Nanobody mutations against a Vibrio harveyi group acyltransferase

Target acyltransferase: MVKKINLSRFIVKLINKIILSYQNLKLTGDDPVSIYGAFDLVKGEKFSYSNGLSINHNVYINASGGVSLGENVSLSAHCQIISTGLVFKDKKLMNDHYQEEIIIGNNVQIGAGAIVLPGVKICDNVIVAAGAVVSRSIVEPGIYIGVPCRKAS

Starting nanobody binder (numbered sequentially, like the target): EVQLVESGGGLVQAGGSLRLSCAASGRSIVLYDMGWFRQAPGKERTFVARITGGNGSTYYADSVKGRFTISRDNAKNTVYLQMNSLKPEDTAIYYCAALDRLYDSPEYQYWGQGTQVTVSS

Every structure and outcome here is a computed prediction, with no laboratory measurement behind it.

Step 1. Which way do G54A and Y103K move binding? Prediction: upward. In CDR2, Gly54 only grazes the target, whereas Ala54 packs against target Lys46, Gly66 and Val67, and its backbone hydrogen-bonds to Ser48 and Glu101. The binder's Val30 and Asn55 also gain packing. In CDR3, Lys103 gives up the tyrosine's contact with target Cys123. The added methyl probably seats CDR2 better, though neither mutation is tested alone. This variant becomes the incumbent.

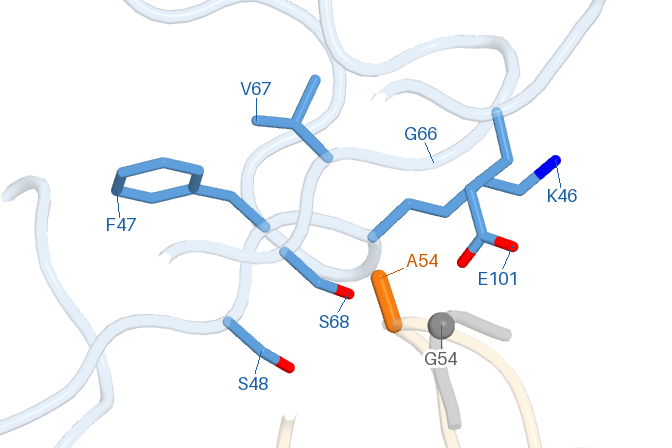
G54A near target Lys46, Gly66 and Val67, with the old side chain gray, the new one orange and target residues blue. Throughout, dashed lines are the polar contacts of just the one model drawn; the text counts only contacts that most of the models share.

Step 2. Do R27F, L31D and R101Y leave binding better or worse than the incumbent's? Prediction: far worse, with no reliable pose. The binder's Arg27 (CDR1) and Arg101 (CDR3) form salt bridges with target Asp124 and Glu101, which neutral rings cannot replace. L31D also puts charge where leucine rests on target Gly70 and Gly105. Any of these could be responsible.

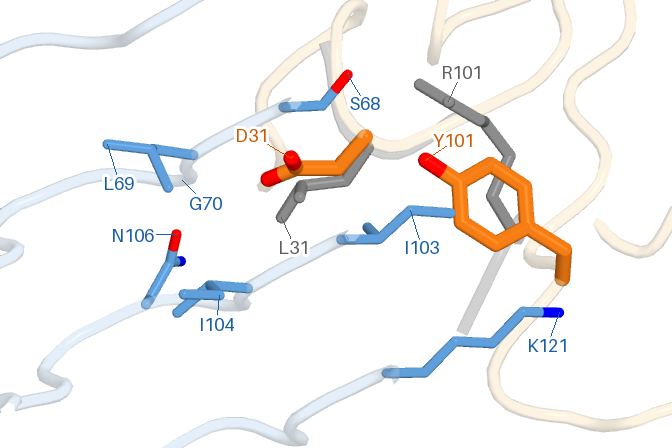
R101Y and L31D overlaid on the earlier pose, near target Ser68, Gly70 and Ile103.

Step 3. Do A54S and K103R raise, lower or preserve binding? Prediction: they lower it. Ser54 adds hydrogen bonds to the backbone of target Lys46 and Val67 but stops packing on Lys46. Arg103, like the lysine, only brushes target Lys121. The new bonds may not repay the cost of taking a hydroxyl out of water, but the contacts leave the cause unsettled.

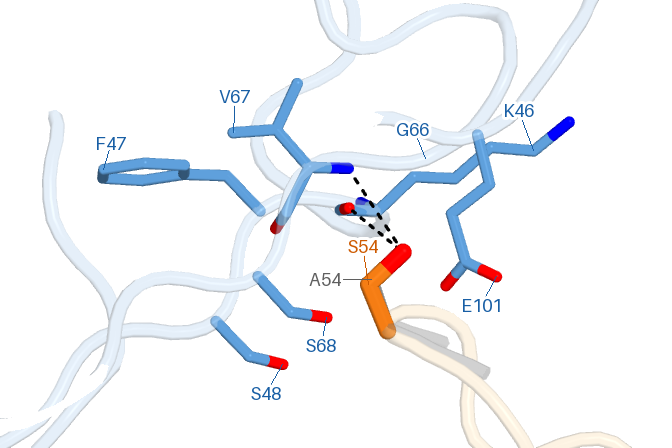
A54S near target Lys46, Gly66 and Val67.

Step 4. In which direction does binding go with R101F and L102Y? Prediction: sharply downward, and no convincing complex forms. Phenylalanine cannot reproduce Arg101's salt bridge with target Glu101 or its hydrogen bond to Ser68. Next door in CDR3, Leu102 packs against target Ile103 and Lys121, where a tyrosine may fit poorly.

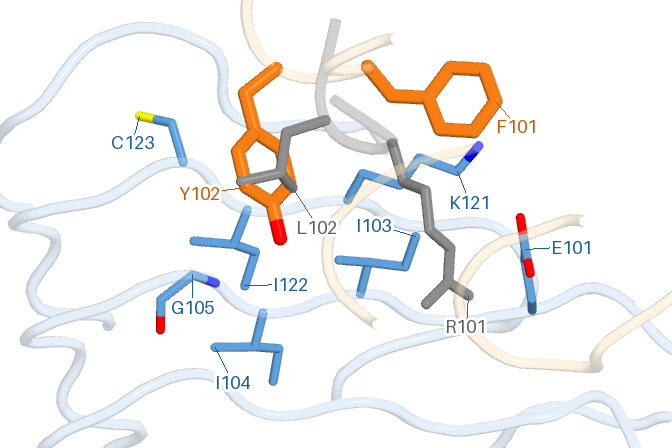
L102Y and R101F near target Glu101, Ile103 and Lys121.

Step 5. Is binding better or worse with V30M and L102Y? Prediction: much worse, with the binder's placement uncertain. In CDR1, compact Val30 sits against target Ser48 and Ser68. Both replacements enlarge a packing side chain, so crowding is plausible. Arg101 is intact here, so keeping it does not suffice.

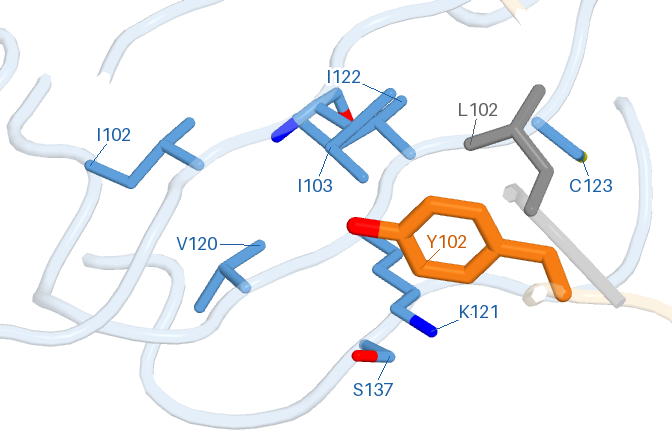
L102Y overlaid on the earlier pose, near target Ile103, Lys121 and Cys123.

Step 6. What do R27A, S28N and L102F do to binding? Prediction: they lower it greatly, leaving no dependable pose. Alanine removes the charge that pairs with target Asp124, asparagine may disturb Ser28's hydrogen bond to target Ser50, and a rigid ring replaces Leu102. Their separate effects are unknown.

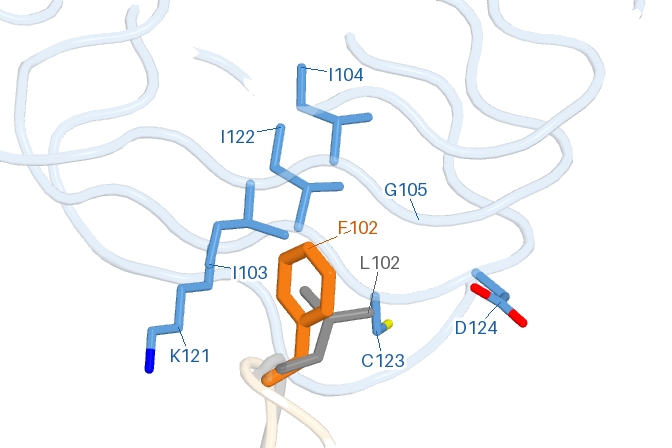
L102F overlaid on the earlier pose, near target Ile103, Lys121 and Cys123.

Step 7. Which way does binding shift with V30S and L31V? Prediction: steeply downward, without a trustworthy pose. Serine offers target Ser48 and Ser68 less nonpolar surface than Val30, and valine may fall short of Gly70 and Gly105, which Leu31 covers. With CDR3 unchanged, this suggests that CDR1 packing matters in its own right.

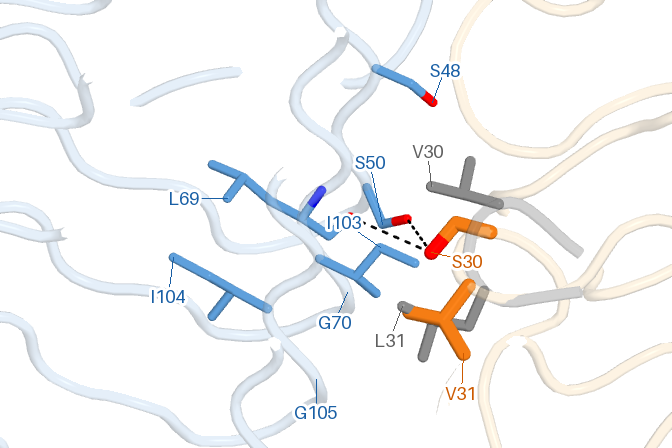
V30S and L31V near target Ser48, Gly70 and Gly105.

Step 8. With R27F, L102F and D104W, does the binder hold the target more or less tightly than the incumbent does? Prediction: far less tightly, and the docking is unresolved. The salt bridge to target Asp124 is removed and Leu102 becomes aromatic again. Tryptophan also adds bulk in CDR3 where Asp104 lightly touches the oppositely charged target Lys121. Extra hydrophobic surface apparently cannot replace charge pairing and fit.

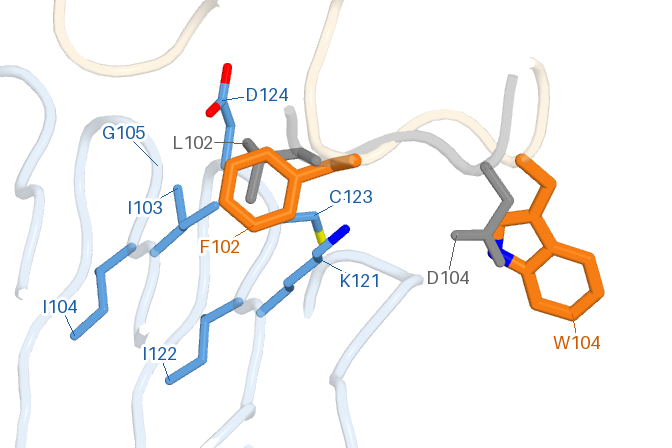
L102F and D104W overlaid on the earlier pose, near target Ile103, Lys121 and Asp124.

Step 9. Do S28T and N55A raise, lower or preserve binding? Prediction: they raise it. Thr28 keeps serine's hydrogen bond to target Ser50 and adds packing against Ser50, Gly70 and Glu71. In CDR2, Ala55 rests on target Lys46 as asparagine does. Threonine's extra methyl is the likelier contributor, although it is not isolated. Both mutations join the incumbent.

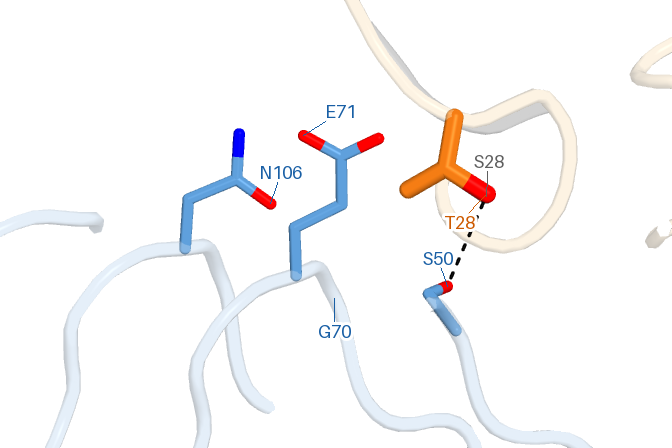
S28T near target Ser50, Gly70 and Glu71.

Step 10. Where do T52V, L99N and R101K take binding? Prediction: upward. Lys101 preserves arginine's salt bridge with target Glu101, hydrogen bond to Ser68, packing on Ile103 and backbone bond to Lys121. Binder positions 52 (CDR2) and 99 (CDR3) have no steady target contact before or after. Apart from Leu102 settling against target Lys121, the contacts offer little explanation. All three mutations carry forward.

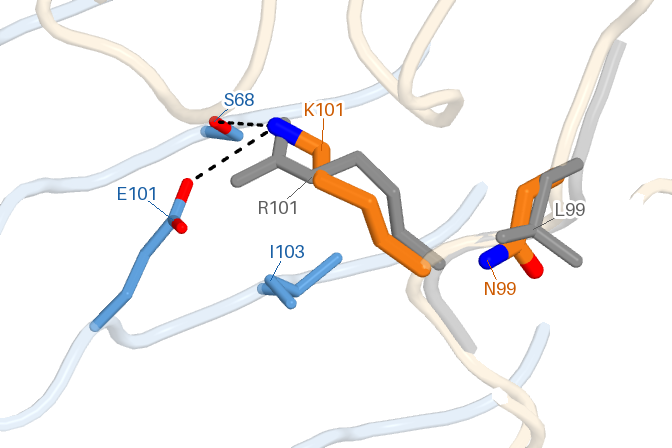
R101K and L99N near target Ser68, Glu101 and Ile103.

Step 11. Is binding better or worse after A54Q, K101V and L102A? Prediction: much worse, with no credible complex. Glutamine may be too long for Ala54's place against target Gly66 and Val67. Valine cannot form the salt bridge to target Glu101, and alanine removes most of the side chain with which Leu102 meets target Ile103.

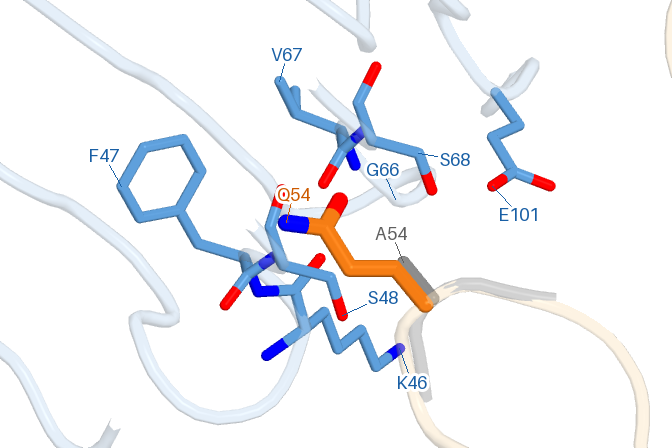
A54Q overlaid on the earlier pose, near target Lys46, Gly66 and Val67.

Step 12. How do G53Y and K101Y affect binding? Prediction: they lower it greatly. Tyr53 packs on target Glu101 and Ile103, where glycine makes almost no contact, and Tyr101 hydrogen-bonds to the backbone of target Gly105 and Ile122. However, Lys101's salt bridge and Ser68 bond disappear. Ala54 trades its backbone bonds to target Ser48 and Glu101 for one to Ser68, and Thr28 leaves target Glu71. The new contacts seem a poor exchange.

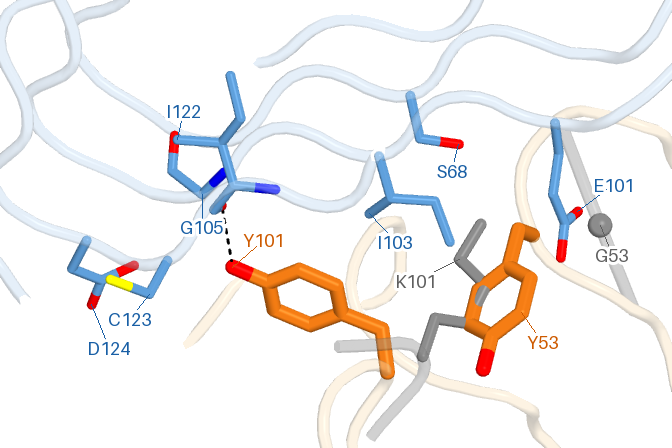
K101Y and G53Y near target Glu101, Ile103, Gly105 and Ile122.

Step 13. In which direction do R27G and L102P send binding? Prediction: far downward, with no settled pose. Glycine abolishes the salt bridge to target Asp124. Proline shortens the side chain facing target Ile103 and Lys121 and may bend CDR3 beside Lys101's backbone hydrogen bond.

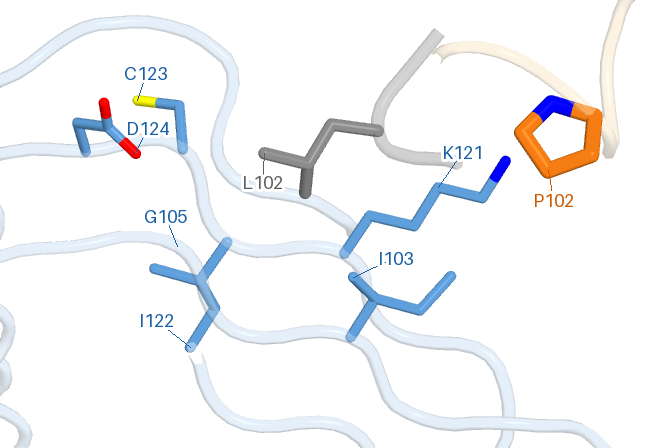
L102P overlaid on the earlier pose, near target Ile103 and Lys121.

Step 14. Do A54F and D104S leave binding better or worse? Prediction: far worse, and the binder cannot be placed reliably. A phenyl ring probably crowds the spot where Ala54's backbone bonds to target Ser48 and Glu101. Serine also removes the salt bridge that Asp104 makes with target Lys121 in the incumbent.

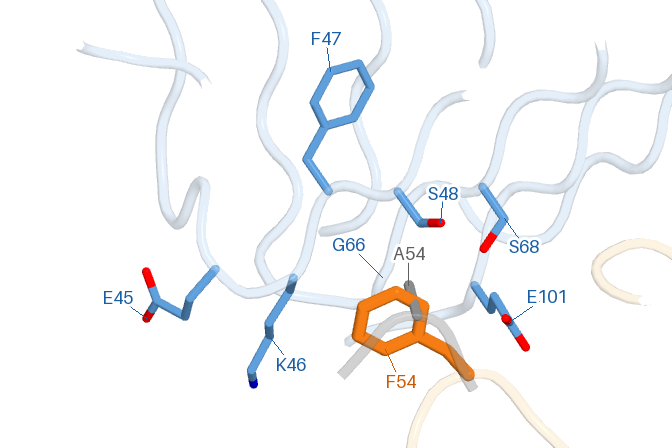
A54F near target Ser48, Gly66 and Glu101.

Step 15. Do R27Y and L102A raise, lower or preserve binding? Prediction: they lower it sharply, leaving the pose in doubt. Tyrosine has no positive charge for target Asp124, and alanine likely leaves a gap against target Ile103 and Lys121. Either loss could matter.

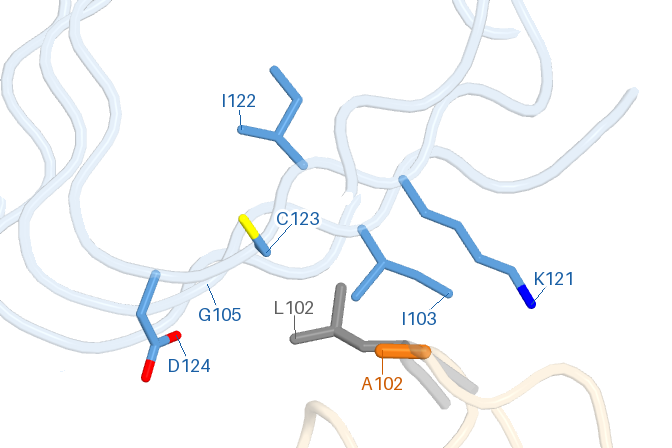
L102A overlaid on the earlier pose, near target Ile103 and Lys121.

The best design comes from step 10 and carries S28T, T52V, G54A, N55A, L99N, R101K and Y103K. Its interface is modelled confidently, and it is predicted to bind far better than the start.

Final sequence: EVQLVESGGGLVQAGGSLRLSCAASGRTIVLYDMGWFRQAPGKERTFVARIVGAAGSTYYADSVKGRFTISRDNAKNTVYLQMNSLKPEDTAIYYCAANDKLKDSPEYQYWGQGTQVTVSS

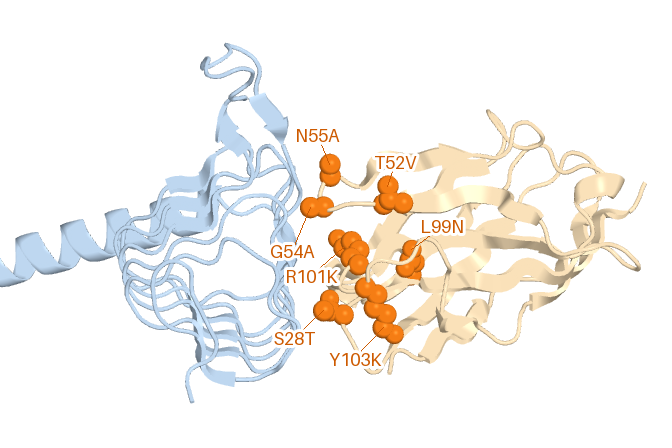
The final complex, with the target pale blue, the binder pale orange and side chains that differ from the start as orange spheres.

What does this target want? The predictions favor three charge pairs: binder Arg27 with target Asp124, lysine or arginine at 101 with target Glu101, and binder Asp104 with target Lys121. They also favor closely fitted aliphatic side chains: Val30 on target Ser48 and Ser68, Leu31 on Gly70 and Gly105, and Leu102 on Ile103 and Lys121. Modest additions appear useful, with Ala54 against target Gly66 and Val67, and Thr28 combining packing with a hydrogen bond to target Ser50.

The predictions argue against neutralizing those charges, resizing binder positions 30, 31 or 102, or adding bulk at 53 and 54. Every variant that introduces an aromatic ring fares far worse. Since mutations always come in groups, these preferences are inferences about each position.